Changing a minibinder against bacterial thioredoxin

The target was bacterial thioredoxin: MIDFWAEWCAPCRLVAPIVEELAREYKGRLKVGKVNVDEENELAMRFRIMSIPTIGLFKKGKMVDKIIGARPKADFVRFIEKHLNN

The starting minibinder was: GLSIKERLKKLRKEAKELKKLLKKAKKKPDPKEVMKEFRKDFKDFFKEAIKVIKEIYDDDDDDMEQAYDLIDEDDDHDQLIYMFKQTVRLLFN

Structure prediction before any mutation:
């Protein structure tokens, strides 16, 4: 799971603590990382990131799903659980 | 309907006009009115651009359409400018 963000993105600051909580809760089941789209533009383009925050789920280097915008933690939990046993 | 090549040519002209609006906005102390015009024209541009991008990359994902809904929610214009830059990059490499 990757959090795509930038310094200018105020909603991204709301999502960051949620992503940190999920990283602790899913330790061993889910790898969590962050990508600053201003520093890693080629990566953001590779996965066709059009807006931020965007949280992407990856399997074997491919984005299999994403959730866009600031959302409650429960939305991210449902998003993760949808894909954990696939 | 128009070919992808013809649609890209039209989108390139629209992108040039949008770039002019952004340059105009940067020169103004209060760019609110120029950015309102940019947002209006960008919505029309983005709607067609994401269709073409999906065809170029053979992508049937609805995620770009979800980004369209964010165009009217950005008060700071930074997201709007980011969306424009990413769209141009994906269209024209």
């Amino acid at each position: 799971m990757i959090d795509f963000w930038a310094e200018w993105c105020a909603p991204c600051r709301l999502v960051a603590p949620i992503v940190e909580e999920l990283a602790r809760e899913y330790k061993g089941r889910l790898k969590v990382g962050k990508v600053n789209v201003d520093e890693e533009n080629e990566l953001a383009m590779r996965f066709r990131i059009m807006s931020i925050p965007t949280i992407g789920l990856f399997k074997k280097g491919k984005m299999v799903d994403k959730i866009i915008g600031a959302r409650p933690k429960a939305d991210f939990v449902r998003f993760i659980e949808k894909h954990l046993n696939n | 309907g128009l070919s992808i090549k013809e649609r890209l040519k039209k989108l390139r002209k629209e992108a040039k006009e949008l770039k002019k609006l952004l340059k105009k906005a940067k020169k103004k102390p209060d760019p609110k009115e120029v950015m309102k015009e940019f947002r209006k024209d960008f919505k029309d541009f983005f709607k067609e651009a994401i269709k073409v991008i999906k065809e170029i990359y053979d992508d049937d994902d609805d995620d770009m359409e979800q980004a369209y809904d964010l165009i009217d929610e950005d008060d700071d214009h930074d997201q709007l400018i980011y969306m424009f830059k990413q769209t141009v990059r994906l269209l024209f490499n």

No experiments stand behind the structures or binding outcomes here; all are predictions.

The first mutant was I4V+A67D+L70Y. Binder I4 had no steady target contact, while on helix 3, A67 grazed target S51 and L70 grazed target S51 and I68. In our computational screen, the changes were predicted to strengthen binding over the start. D67 hydrogen-bonded to target S51, formed a salt bridge with K66 and packed against M50 and I68, while Y70 covered target S51, I68 and G69. An acid beside a lysine and a broad ring probably made better use of this surface. All three changes were kept in the reference, the best design so far and the base for each new mutant.

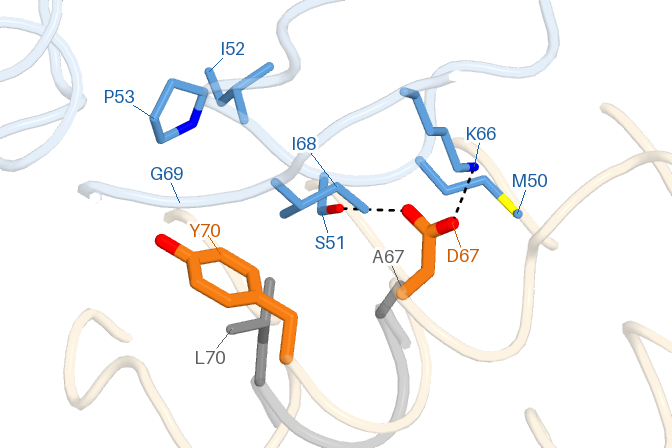
L70Y and A67D near target S51, K66, I68 and G69, with old side chains gray, new ones orange and target residues blue. Dashes in these pictures mark polar contacts in a single prediction; some don't hold up in repeat predictions, and the text doesn't count them.

In D63L+M64L+D78R, binder D63 had made a backbone hydrogen bond to target K66, M64 had touched target M50, and D78 target W8. These changes were expected to raise affinity, and the mutant became the reference. L63 kept the bond and added packing against target M63, D65 and K66. L64 stayed on target M50, and R78 gained a hydrogen bond to the backbone of target W8. Trading an acid near target D65 for a hydrophobic side chain may have helped outweigh the salt bridges lost by binder D62.

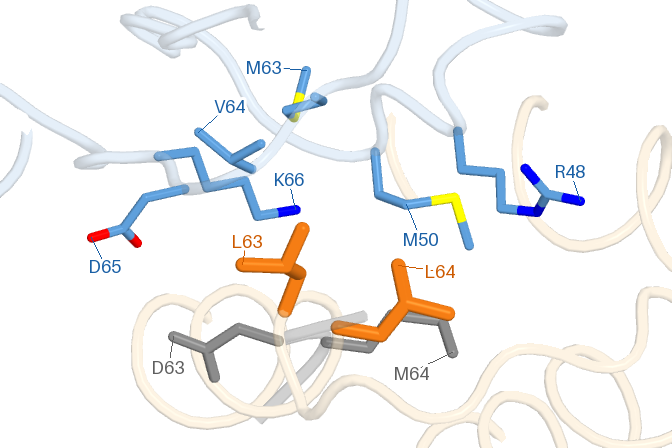
D63L and M64L near target M50, M63, D65 and K66.

R7Q+F42S+T87M changed two binder residues without steady target contacts, plus T87, which rested on target M50. Predicted binding came out much weaker than for the reference. M87 still touched target M50, but binder F46 lost it. Removing the large F42 ring may have disturbed helix 2.

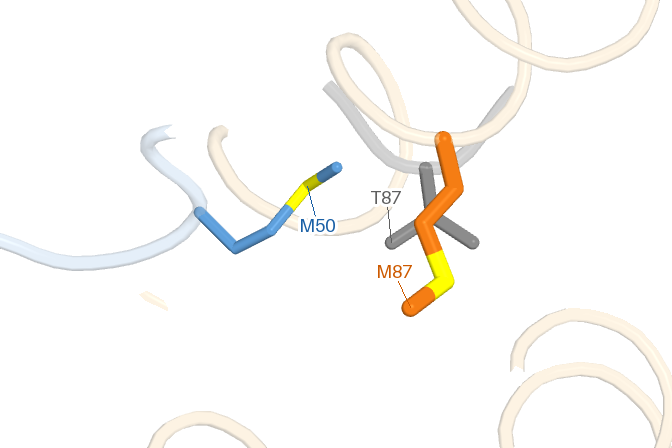
T87M beside target M50.

L63I+R89A+L90I altered binder L63 on the target's M63–K66 strand, R89 on target N41 and M45, and L90 on target M45, R48 and M50. Versus the reference, it was predicted to bind worse. I63 preserved the strand contacts, but A89 lost the hydrogen bond to target N41 and I90 lost target M45, making helix 4 the likelier cause.

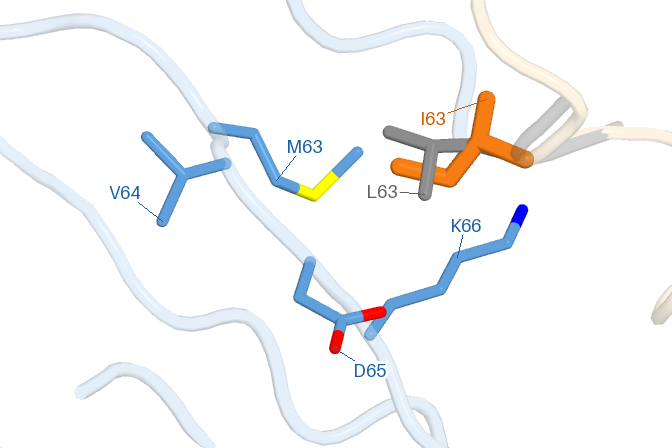
L63I beside target M63, V64, D65 and K66.

In F42S+F45M+D74I, neither binder phenylalanine had steadily touched the target, and loop residue D74 had brushed target P11. The mutant's computed affinity came out behind the reference. None of the new residues made steady contact, and binder D67 lost its hydrogen bonds to target S51. Binder F46 again left target M50, suggesting that F42 supported the interface indirectly.

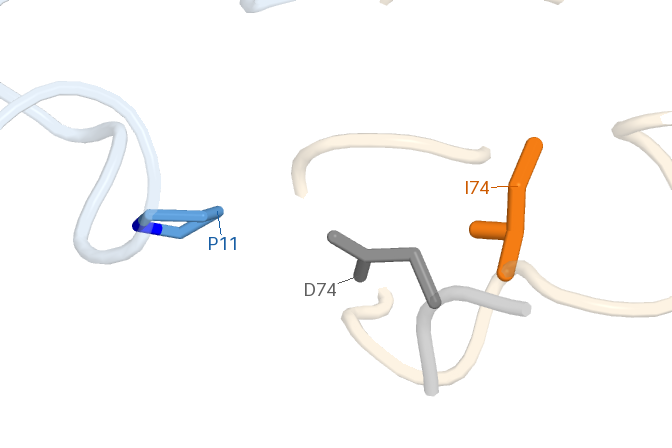
D74I near target P11.

M35W+D44K+D75K changed binder residues on helix 2 and a loop, none in steady contact with the target. It was predicted to leave binding about unchanged, and the reference stayed. The replacements made no steady contacts either, so these positions seemed tolerant.

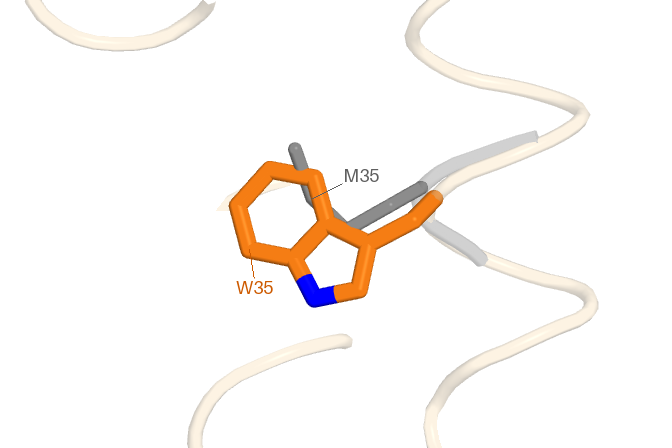
M35W, with no target residue close enough to draw.

Among the binder residues changed in D41I+A49F+T87M, only T87 had a steady target partner, M50. The combination was expected to lower affinity. F49 reached target M50 while M87 only skimmed it, so perhaps the larger side chains competed for space.

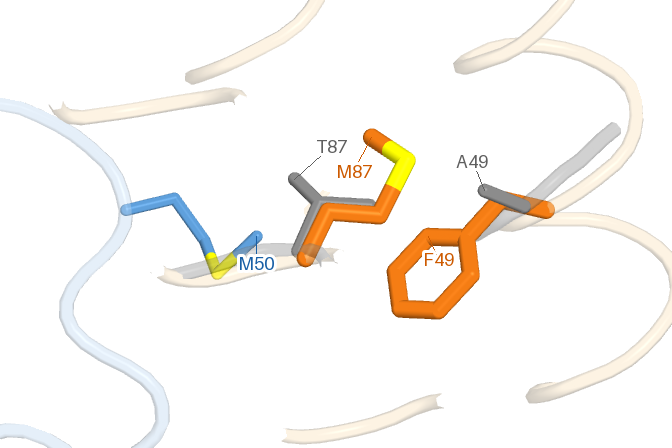
T87M and A49F around target M50.

Y70F+Q79E+Q86N changed the binder tyrosine over target S51, I68 and G69, along with Q79 and Q86, which hydrogen-bonded to the target backbone at I52 and I49 respectively. Predicted binding came out far weaker than for the reference. The complex could not be modelled reliably, so no contacts could explain the result.

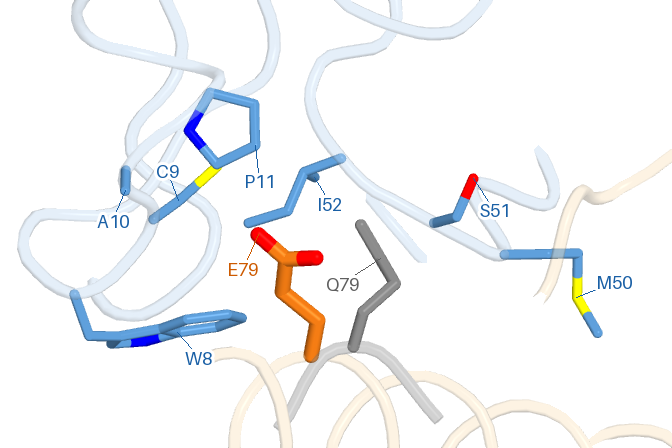
Q79E with target W8, S51 and I52.

E73T+Q79R+L90G replaced the binder's salt-bridge partner for target R71, its glutamine on target I52, and its leucine on target M45, R48 and M50. Versus the reference, it was predicted to bind worse. T73 and G90 made no steady contacts, and R79 only grazed target W8 and I52. Any of these losses could have contributed.

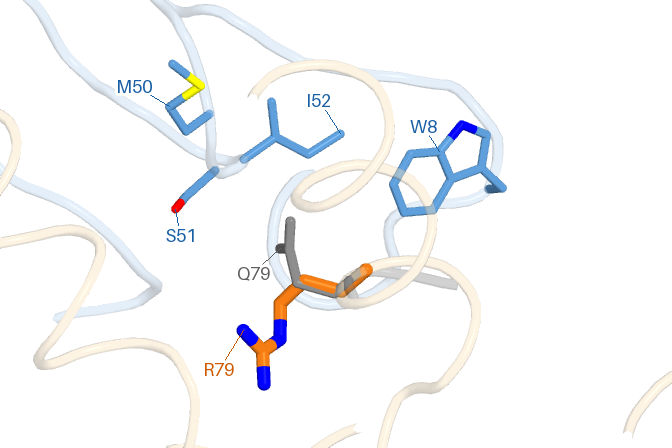
Q79R near target W8, S51 and I52.

In L63Y+Q66I+Y70F, binder L63 and Q66 had lain along the target strand, both hydrogen-bonding to its K66, and Y70 had covered target S51, I68 and G69. Computed affinity came out far behind the reference. Y63 hydrogen-bonded to target R48, I66 left target K66, and F70 shifted to target G69 and A70. Binder D67 also lost its polar contacts, suggesting that helix 3 had slipped.

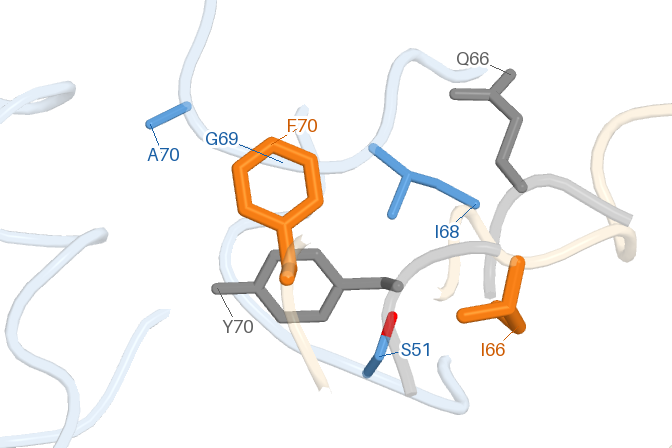
Y70F and Q66I near target S51, I68, G69 and A70, with the old binder laid onto the new pose.

F46Y+Y70R+Q86G changed binder F46 on target M50, Y70 on target S51, I68 and G69, and Q86 on target I49 and M50. It was predicted to weaken binding greatly. R70 gained a hydrogen bond to the backbone of target I52, but Y46 and G86 hardly reached target M50, and the bond from position 86 vanished. New polar contacts apparently could not offset the looser packing.

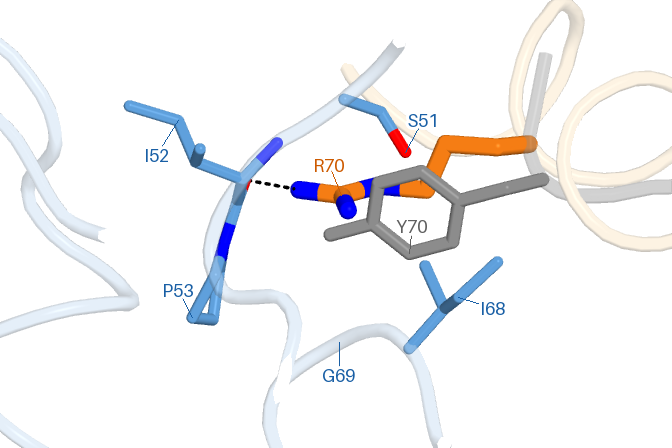
Y70R near target S51, I52, I68 and G69.

In L64W+Q66F+Y82Q, binder L64 had touched target M50, Q66 had bonded to target K66, and Y82 had spanned target W8, V37, M50 and S51. The changes were expected to lower affinity sharply. W64 added target R48 and F66 added target I68, but Q82 retained only target W8. Losing the tyrosine's broad coverage, along with the Q66 hydrogen bond, probably outweighed those gains.

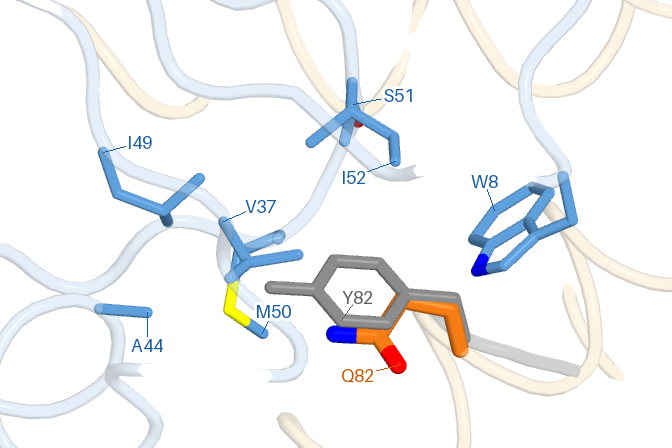
Y82Q near target W8, V37, M50 and S51.

L63K+Y70H+Q86Y altered binder L63 on the target strand, Y70 on target S51, I68 and G69, and Q86 on target I49 and M50. Modelled binding came out much weaker than for the reference. K63 lost target M63 and its backbone bond, and H70 kept only target I68. Y86 turned to target N41, A44 and M45, which seemingly did not compensate.

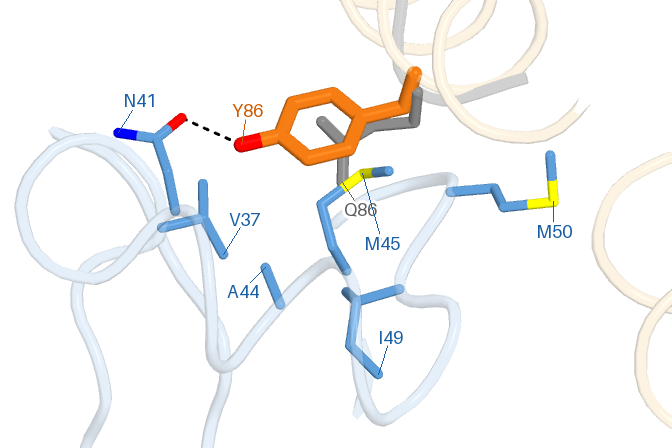
Q86Y near target N41, A44, M45 and I49.

D59N+E73L+Y82H replaced the binder acids paired with target R48 and R71, and the ring spanning target W8, V37, M50 and S51. Versus the reference, it was predicted to bind far worse. Both salt bridges disappeared, and H82 held only target W8. Like glutamine, histidine may have been too small and polar for this patch.

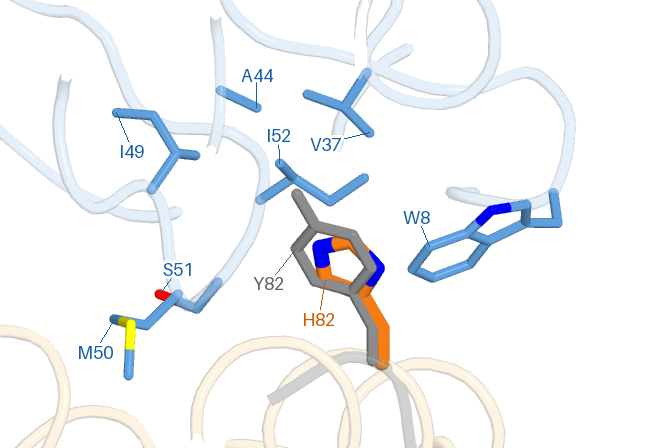
Y82H near target W8, V37, M50 and S51.

In M35F+D67S+Y70K, binder M35 had no steady contact, D67 had engaged target S51, K66 and I68, and Y70 had covered target S51, I68 and G69. Predicted affinity came out far behind the reference. S67 kept a hydrogen bond to target S51 but lost the salt bridge, and K70 touched only target I68. Removing both the charge and the ring likely loosened helix 3, whose backbone bonds to target K66 also went.

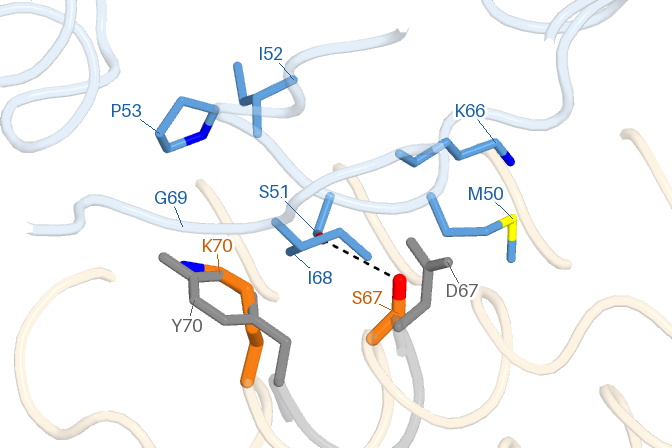
Y70K and D67S near target S51, K66, I68 and G69.

F46L+I53M+M83I changed binder F46, which rested on target M50, I53, which brushed it, and M83, which brushed target M50 and S51. It was predicted to weaken binding greatly. M53 settled against target M50 and I83 against target S51, but L46 scarcely reached M50, and binder E73 lost its salt bridge. These shifts did not clearly explain so large a drop.

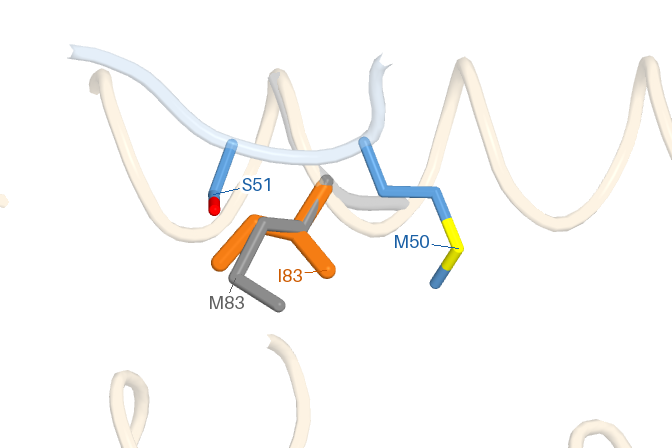
M83I beside target M50 and S51.

The best design overall was the second mutant, carrying I4V+D63L+M64L+A67D+L70Y+D78R. It had a confidently modelled interface and was predicted to bind far better than the start.

Its sequence was: GLSVKERLKKLRKEAKELKKLLKKAKKKPDPKEVMKEFRKDFKDFFKEAIKVIKEIYDDDDDLLEQDYDYIDEDDDHRQLIYMFKQTVRLLFN

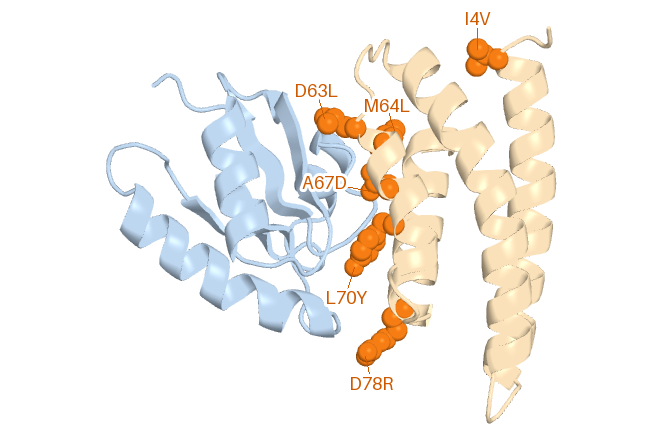
The final complex, with the target pale blue, the binder pale orange and side chains that differ from the start as orange spheres.

Because changes came in groups, preferences at single positions remain inferences. On binder helix 3, the predictions favored an aliphatic residue at 63 against the target strand, glutamine at 66 for the target backbone, aspartate at 67 between target S51 and K66, and tyrosine at 70 over target I68 and G69. On helix 4, they favored arginine at 78 by target W8, glutamines at 79 and 86 for backbone hydrogen bonds, tyrosine at 82 across target W8 and V37, and arginine at 89 for target N41.

They also favored surrounding target M50 with binder F46, L64, T87 and L90, and pairing binder D59 and E73 with target R48 and R71. The changes to avoid, by these predictions, were replacing either interface tyrosine at 70 or 82, removing those salt bridges or backbone bonds, disturbing the packing around target M50, and shrinking a likely supporting residue such as binder F42.